# Reading an antibody interface with a DUF86 protein

The target was a DUF86 domain-containing protein from the Terrabacteria group: MRKEDVQSKLDIIPENLEKIEILRAKSFEEFTSDFRNIDSALHRFQTSIQALVDIGGYIIAWLGLRTPGTSGEVIDILVEHSLLKTEQRDRYVSMIQFRNRIVHFYNDIDLKILYRILQEELIDIRELYRTLIQIIEEHPE

The starting antibody Fv, numbered sequentially along each chain, was this: VH: EVQLVESGGGLVQPGGSLRLSCAASGFTFSLYMMSWVRQAPGKGLEWVSLIYNKRIIKYADSVKGRFIISRDNSKNTLYLQMNSLRAEDTAVYYCARNDFSIAMDVWGQGTTVTVSS VL: DIQLTQSPSFLSASVGDRVTITCRASQGIGKYLAWYQQKPGKAPKLLIYGASNLLSGVPSRFSGSGSGTEFKLTISSLQPEDFATYYCQQDYPPKPNTFGQGTRLEIK

Backbone model:
Amino acid sequence: MRKEDVQSKLDIIPENLEKIEILRAKSFEEFTSDFRNIDSALHRFQTSIQALVDIGGYIIAWLGLRTPGTSGEVIDILVEHSLLKTEQRDRYVSMIQFRNRIVHFYNDIDLKILYRILQEELIDIRELYRTLIQIIEEHPE
Amino acid sequence: EVQLVESGGGLVQPGGSLRLSCAASGFTFSLYMMSWVRQAPGKGLEWVSLIYNKRIIKYADSVKGRFIISRDNSKNTLYLQMNSLRAEDTAVYYCARNDFSIAMDVWGQGTTVTVSS
Amino acid sequence: DIQLTQSPSFLSASVGDRVTITCRASQGIGKYLAWYQQKPGKAPKLLIYGASNLLSGVPSRFSGSGSGTEFKLTISSLQPEDFATYYCQQDYPPKPNTFGQGTRLEIK
């Protein structure tokens, strides 16, 4: 896998996180007062998590590992090969499950839960992103 | 090994311009945010600017409108165009690599800019 | 802008001492804080990121703690090579990055 081939997917995460941090700075009342804030948060979480899954899938294919059957299995394969730590698995699987809720239950997302995720859960996206970059750097083409 | 080498410093008169360069090697340059940090003689560190790509560029208020950060990923090079220079811009200018989840983990040795008449 | 205030600004201590440097932020910054060491004539060197995570290769006598507005760098047993100036730095988006004013540590 060439780094240039995956760069556009990698760029999604820093670009989305810049916008998400603007939303995180808002109070709950300000955040929920405008549907555009809510839609931007949901969209940027969804596309960031999808980009992480896609990059993980590219790494798996590049390393010649078994093909994942689900998005969650991307995490499992990386753990199996010691590319992710076992104690990180549940957090990242939960993150992918949240992305699935956005895709399938967009209008049913509890706004208090969304705001809590906005305040507390960005570290998981940042941490997985960093780990994927480290894997790419350690396995050059 | 990961290495950053700054160049382009020198003596310049107030109101003048100078362009700094930072050559990067030993890592995939395009994956990282890059910063300029300066240190006036005998003073502390001051963050100047950061770039990831054309959509993510930040400046300290003290340089906004006068300095332009850019990068050329094909040449593994970071730039700082400094315009309308003032005596208070006199400093050693460091190039630094930002890991997205780590602060500035790799630094160059700096290049000195002196602004005086 | 988020201001970082370090205390003390200057510290003199003996080899073997336990040393603590405090960094206070003007607003909550979670754990978006890093610590750097700078020796005279040299570029800064990252010690700690994310308030408490020790960078690989940094001696284990260094540790960091804190969250929100108050952070500490601790050297558990001061060594002669730890003479340096120490800076905290925040990277709390979307605000601009800022450094503390520095703490100069001298060995008696």
């Amino acid at each position: 896998m060439r780094k240039e081939d995956v760069q556009s997917k990698l760029d999604i995460i820093p670009e989305n996180l810049e916008k998400i941090e603007i939303l995180r700075a808002k109070s709950f009342e300000e955040f929920t007062s405008d549907f555009r804030n809510i839609d931007s948060a949901l969209h940027r979480f969804q596309t960031s998590i999808q980009a992480l899954v896609d990059i993980g899938g590219y790494i798996i294919a590049w390393l010649g590992l078994r093909t994942p059957g689900t998005s969650g299995e991307v995490i499992d394969i990386l753990v199996e090969h010691s590319l992710l730590k076992t104690e990180q698995r549940d957090r990242y699987v939960s993150m992918i499950q949240f992305r699935n809720r956005i895709v399938h239950f967009y209008n049913d997302i509890d706004l208090k839960i969304l705001y809590r995720i906005l305040q507390e859960e960005l570290i998981d996206i940042r941490e997985l992103y960093r780990t994927l970059i480290q894997i790419i750097e350690e396995h050059p083409e | 090994e990961v290495q950053l080498v700054e160049s382009g410093g020198g003596l310049v008169q107030p109101g003048g311009s100078l362009r700094l360069s930072c050559a990067a090697s030993g890592f995939t340059f395009s994956l990282y945010m890059m910063s300029w940090v300066r240190q006036a003689p005998g003073k502390g560190l001051e963050w100047v600017s950061l770039i990831y790509n054309k959509r993510i560029i930040k400046y300290a208020d003290s340089v906004k409108g006068r300095f332009i950060i850019s990068r050329d990923n094909s040449k593994n090079t970071l730039y700082l165009q400094m315009n309308s220079l003032r005596a208070e811009d006199t400093a050693v200018y460091y190039c630094a690599r930002n890991d997205f989840s780590i602060a500035m983990d790799v630094w160059g040795q700096g290049t000195t800019v002196t602004v005086s008449s | 802008d988020i201001q970082l205030t370090q205390s003390p600004s200057f510290l003199s201590a003996s080899v073997g001492d336990r040393v603590t440097i405090t960094c206070r932020a003007s607003q909550g910054i979670g754990k978006y804080l890093a610590w750097y060491q700078q020796k005279p004539g040299k570029a800064p060197k990252l010690l700690i990121y994310g308030a408490s995570n020790l960078l690989s290769g940094v001696p284990s006598r260094f540790s960091g703690s804190g969250s929100g507005t108050e952070f500490k760098l601790t050297i558990s047993s001061l060594q002669p090579e730890d003479f340096a100036t120490y800076y905290c730095q925040q990277d709390y988006p979307p605000k601009p990055n800022t450094f503390g004013q520095g703490t100069r540590l001298e060995i008696k």

Every structure and every statement about binding here came from computation, and none from a laboratory measurement.

## Heavy CDR-H2 and light CDR-L3

Trial 1 made the replacements heavy Y52S/I56E, and predicted affinity fell sharply. Heavy Y52 had hydrogen-bonded to target Q7 and D11 and rested against D11 and P14, while heavy I56 lay across target P14, E15 and E18. The variant could not be placed reliably on the target. Serine removed a ring and glutamate brought negative charge to an acidic patch, so either could have been responsible.

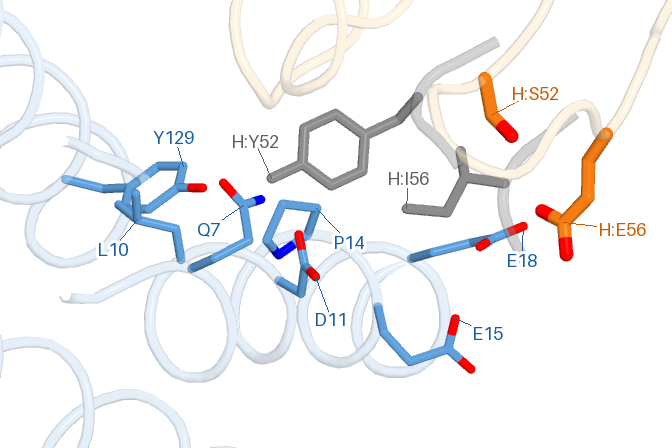
Heavy Y52S/I56E, with old side chains in gray, new ones in orange, and target residues including D11, P14, E15 and E18 in blue. Throughout, dashed lines are the polar contacts of just the one model drawn; the description keeps to bonds found in a majority of the models.

In trial 2, light P94N left predicted affinity about the same. Asparagine leaned on target I22 just as proline had. Elsewhere, heavy T28 gained packing against target E137, while heavy I56, S101 and I102 lost contacts with target E18, R126 and R130, respectively. The reshuffling brought no clear benefit, so the starting design stayed.

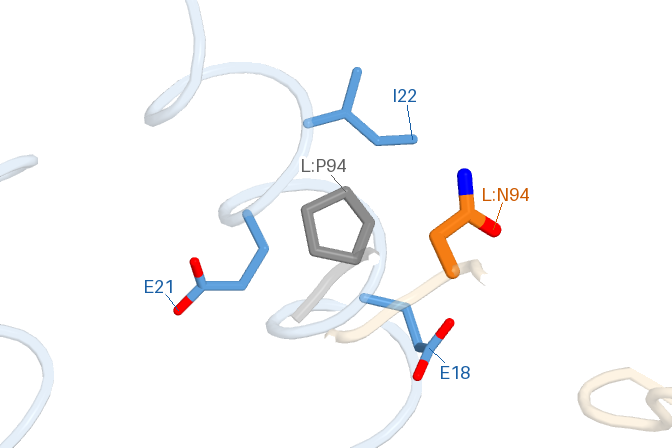
Light P94N beside target E18, E21 and I22.

## Across the heavy-chain loops

With heavy T28E/I102W in trial 3, predicted affinity fell steeply. Heavy T28 had hydrogen-bonded to target E137 through both backbone and side chain, and heavy I102 had rested on target R130. No dependable binding arrangement emerged afterward. A glutamate facing a glutamate suggested repulsion, but the bulky tryptophan arrived with it, and their effects could not be separated.

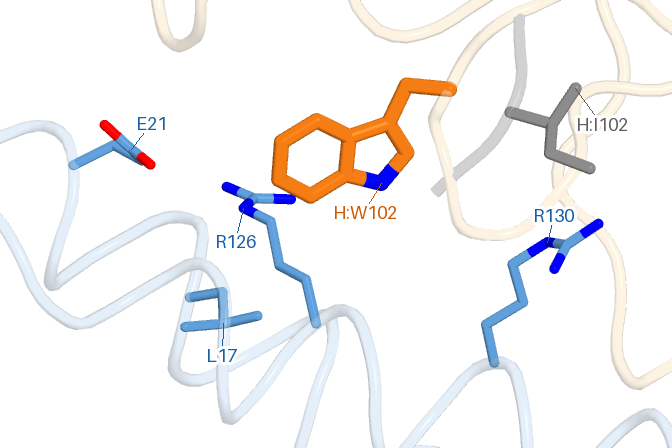
Heavy I102W, laid onto the earlier design's pose, with target L17, E21, R126 and R130.

Trial 4 was a single replacement, heavy F100R, and it produced a large fall in predicted affinity. The phenylalanine, in CDR-H3, had nestled among target P14, L17, R126 and Y129. With arginine, the antibody's position became uncertain. A largely nonpolar site that already held an arginine was probably a poor home for another positive charge.

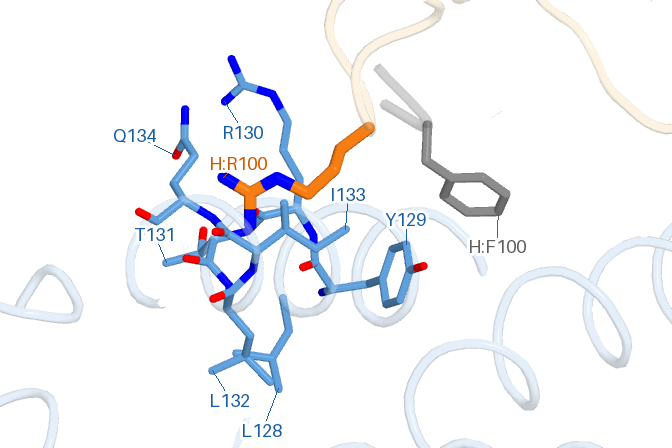
Heavy F100R, laid onto the earlier design's pose, near target Y129, R130 and I133.

Trial 5 combined heavy Y52Q/I102P, and again predicted affinity fell a long way. There was no trustworthy complex in which to trace new contacts. Glutamine could form hydrogen bonds in principle, but it lacked the flat ring that had covered target D11 and P14. Proline, replacing the isoleucine on target R130, may also have distorted CDR-H3.

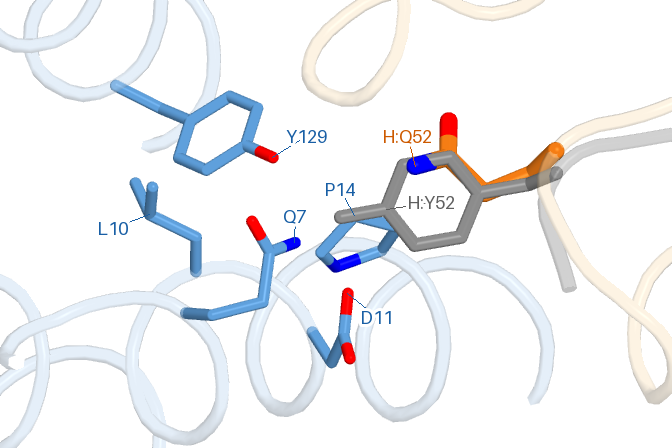
Heavy Y52Q with target Q7, D11 and P14.

Heavy Y32D, in trial 6, made predicted affinity fall sharply. This CDR-H1 tyrosine had hydrogen-bonded to target E137, and the variant found no convincing fit. Aspartate was shorter, had no ring and carried the same charge as that glutamate, any of which might have mattered. The starting design remained the best design so far.

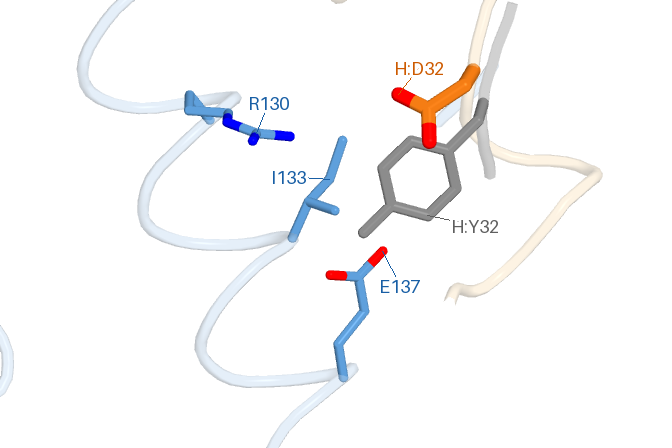
Heavy Y32D near target R130, I133 and E137.

Trial 7 introduced heavy I102Y, and predicted affinity rose. Isoleucine had packed against target R130, whereas tyrosine only grazed target R126, so its own contacts did not explain the gain.

Around it, though, light Y49 gained a hydrogen bond and packing with target R130. Heavy F100 left target P14 and L17 and met R130, and heavy S101 lost its hydrogen bond to the backbone of target R126. The benefit may have come from this reseating of the loops. Heavy I102Y was carried forward.

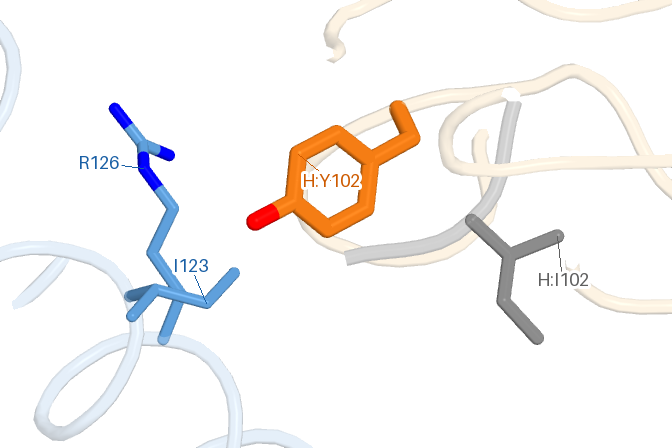
Heavy I102Y, with the old binder laid onto the new pose, beside target I123 and R126.

On that background, trial 8 added heavy S30D, and predicted affinity fell steeply. Serine had held target Q7 with backbone and side-chain hydrogen bonds, and the aspartate variant had no well-defined placement. A small, neutral hydroxyl that could donate a hydrogen bond apparently suited this spot better than a carboxylate.

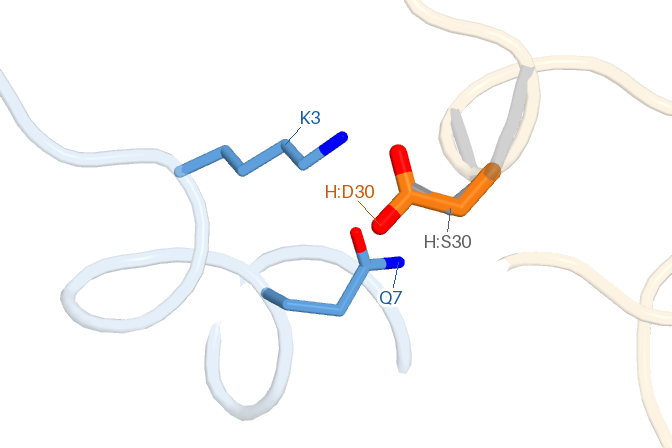
Heavy S30D, laid onto the earlier design's pose, with target K3 and Q7.

Trial 9 paired heavy Y32F/D99Y, and the result was a rise in predicted affinity. Heavy Y32 had been both hydrogen-bonded to and packed against target E137. Phenylalanine gave up the bond, kept the packing and also reached target I133. At heavy 99, a salt bridge with target R130 became a hydrogen bond plus packing, as a tyrosine ring could lie along an arginine.

Further out, heavy L31 met target L10, heavy F100 traded target Y129 for I123, and light Y92 settled against target R24, while light Y32 lost a hydrogen bond to target E21. Broader packing plausibly outweighed the lost polar contacts, although neither replacement could take the credit alone. Both joined heavy I102Y in the best design so far.

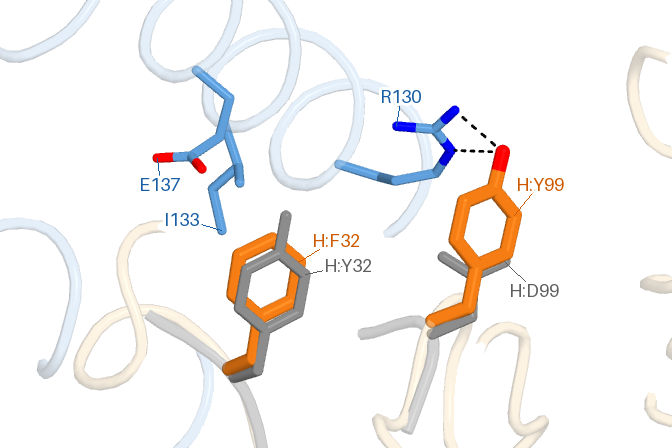
Heavy Y32F/D99Y with target R130, I133 and E137.

## Nonpolar positions in heavy CDR-H1 and CDR-H3

When trial 10 made heavy L31I/F100L, predicted affinity fell. Heavy I31 kept leucine's contact with target L10 and added I133. Heavy F100 had lain against target I123, R126 and E127, whereas its replacement sat among P14, L17, R126 and Y129 and made a backbone hydrogen bond to R126. Meanwhile, heavy Y99 lost its hydrogen bond to target R130. The new contacts seemingly did not repay the disturbance to CDR-H3, and the pair was dropped.

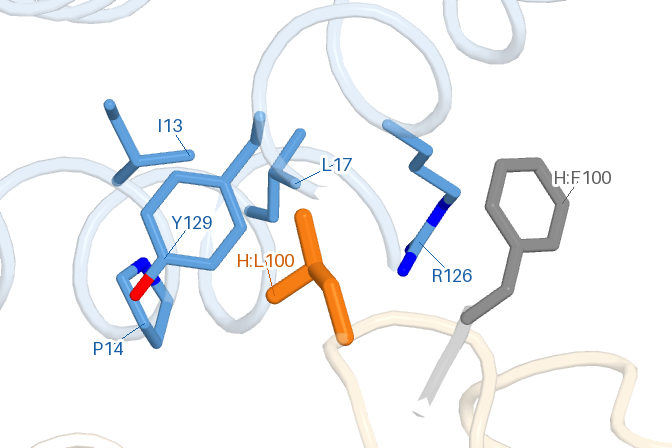
Heavy F100L, with the old binder laid onto the new pose, among target P14, L17, R126 and Y129.

Trial 11, heavy L31S, brought a large fall in predicted affinity. Leucine had rested on target L10, and with serine the complex could no longer be modelled with confidence. The likely reason was that a small polar side chain could not cover this hydrophobic spot.

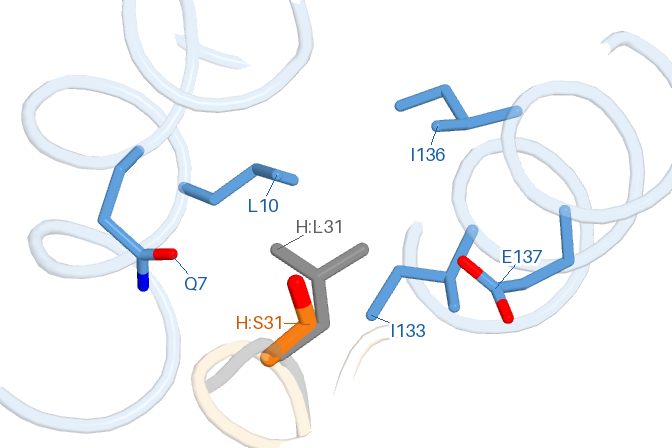
Heavy L31S, laid onto the earlier design's pose, near target L10, I133 and I136.

Trial 12 took heavy L31I alone, and predicted affinity held roughly steady. Isoleucine again touched target I133 as well as L10, so either branched hydrophobic residue seemed to serve. That pointed to heavy F100L as the likelier cause of the fall in trial 10. Heavy L31 was retained.

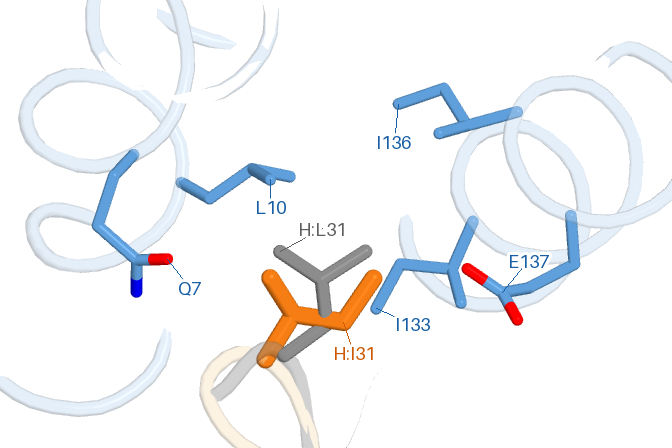
Heavy L31I near target L10, I133 and I136.

## The light-chain loops, with heavy CDR-H2 and CDR-H3

After light P94S in trial 13, predicted affinity fell. Proline had by now been sitting against target E21, which serine scarcely reached. The neighbours suffered too: light Y92 lost its packing with target R24, and light P93 lost its backbone hydrogen bond to that residue. Serine may have supported the loop less well. Asparagine had been tolerated here, but in the starting design, which lacked those contacts with target R24.

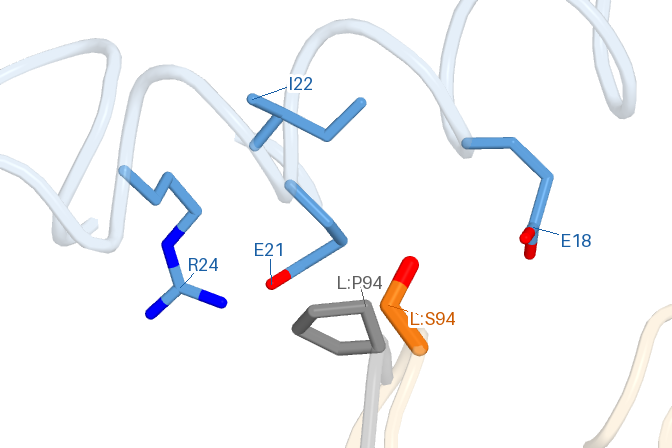
Light P94S with target E18, E21, I22 and R24.

Trial 14 made heavy Y52F/I56F, and predicted affinity fell here too. Heavy F52 still covered target D11 and P14, and heavy F56 still spanned target P14, E15 and E18. Without the tyrosine hydroxyl, however, the hydrogen bond to target D11 disappeared. So did those from heavy N53 to target E15 and from light Y92 and P93 to target R24.

Heavy M33 gained packing with target P14, and light Y32 a hydrogen bond to target E21, apparently without making up the loss. Neither replacement was tested alone, and neither was kept.

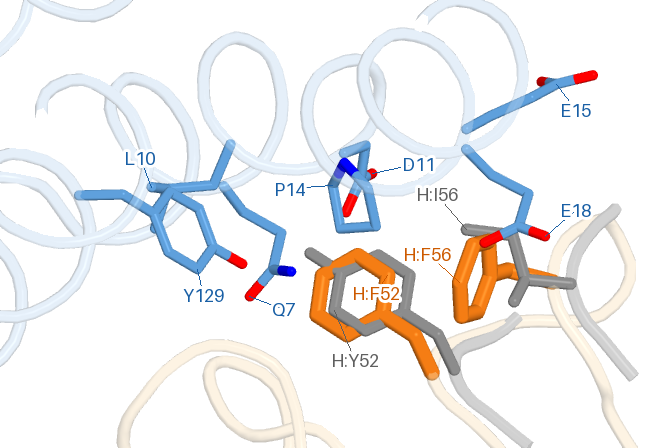
Heavy Y52F/I56F over target D11, P14, E15 and E18.

In trial 15, heavy S101G/light P94S led to a fall in predicted affinity. Heavy S101 had pressed against target R126, but glycine hardly met it, and light S94 only brushed target E18, E21 and I22. The same contacts with target R24 vanished as in trial 13, and heavy Y99 moved its hydrogen bond from target R130 to Q134. Because light P94S had been unfavorable by itself, the glycine's share remained unclear.

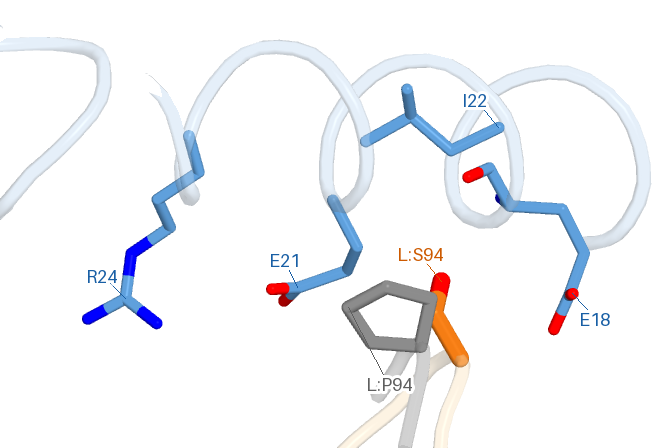
Light P94S beside target E18, E21, I22 and R24.

Trial 16 joined heavy F100L/light G30S, and predicted affinity fell below that of the best design so far. Where phenylalanine had spanned target I123, R126 and E127, leucine kept only R126. Light position 30, in CDR-L1, made no lasting contact with the target before or after, so the missing ring was the natural suspect.

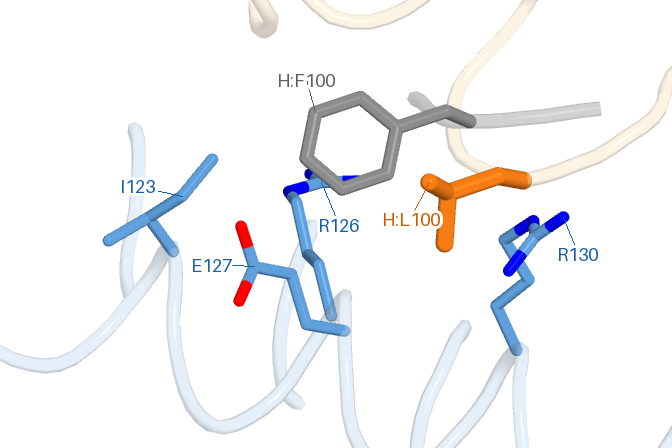
Heavy F100L with target I123, R126, E127 and R130.

With light G30S alone in trial 17, predicted affinity was essentially unchanged. Neither glycine nor serine engaged the target consistently, which strengthened the case that heavy F100L had caused the preceding fall. Light G30S was not carried forward.

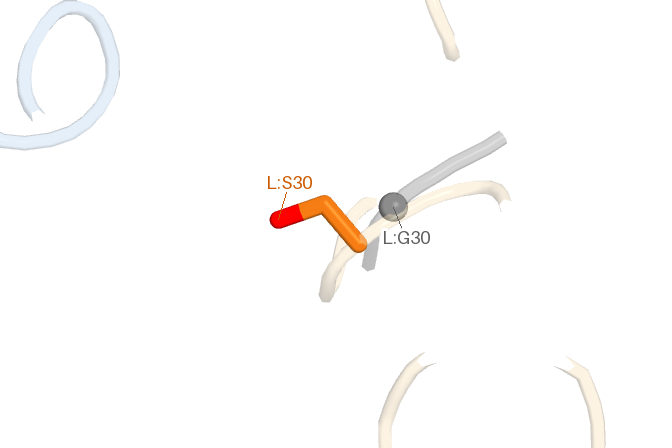
Light G30S, with no target residue close enough to be drawn.

## The whole interface

The best design overall came from trial 9 and carried heavy Y32F/D99Y/I102Y. Its predicted affinity was higher than that of the start, and its interface was modelled with confidence.

Its sequence was this: VH: EVQLVESGGGLVQPGGSLRLSCAASGFTFSLFMMSWVRQAPGKGLEWVSLIYNKRIIKYADSVKGRFIISRDNSKNTLYLQMNSLRAEDTAVYYCARNYFSYAMDVWGQGTTVTVSS VL: DIQLTQSPSFLSASVGDRVTITCRASQGIGKYLAWYQQKPGKAPKLLIYGASNLLSGVPSRFSGSGSGTEFKLTISSLQPEDFATYYCQQDYPPKPNTFGQGTRLEIK

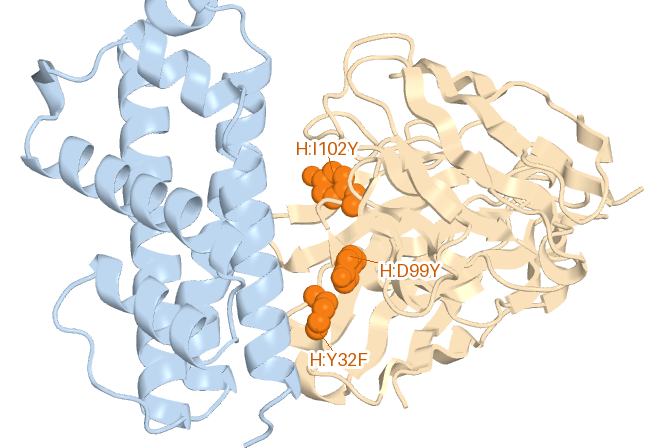
The whole final complex, with the target in pale blue, the binder in pale orange, and heavy Y32F/D99Y/I102Y as orange spheres.

So what did this target want from a binder? In CDR-H3, the predictions favored aromatic side chains: heavy Y99 on target R130, heavy F100 across target I123, R126 and E127, and heavy Y102, which in the final model hydrogen-bonded to target E18. Only heavy I102Y had raised predicted affinity on its own. In CDR-H1, they favored leucine or isoleucine at heavy 31 against target L10, a ring at heavy 32 by target I133 and E137, and the small hydroxyl residues heavy T28 and S30 toward target K3, E137 and Q7.

Along the target's acidic stretch, the favored design kept the ring and hydroxyl of heavy Y52 at target D11, the nonpolar heavy I56, the hydrogen bond from heavy N53, and salt bridges from heavy R55 and K58 to target E15 and E18. Light Y32 held target R126, while light Y92, P93 and P94 together covered target E21 and R24.

The predictions argued against aspartate at heavy 30 or 32, serine at heavy 31 or light 94, and arginine or leucine at heavy 100. Glutamate at heavy 28 or 56 and replacements of heavy Y52 also fared poorly, though only tested in pairs. Overall, they favored broad aromatic and hydrophobic packing, with no new negative charge beside the target's acidic residues.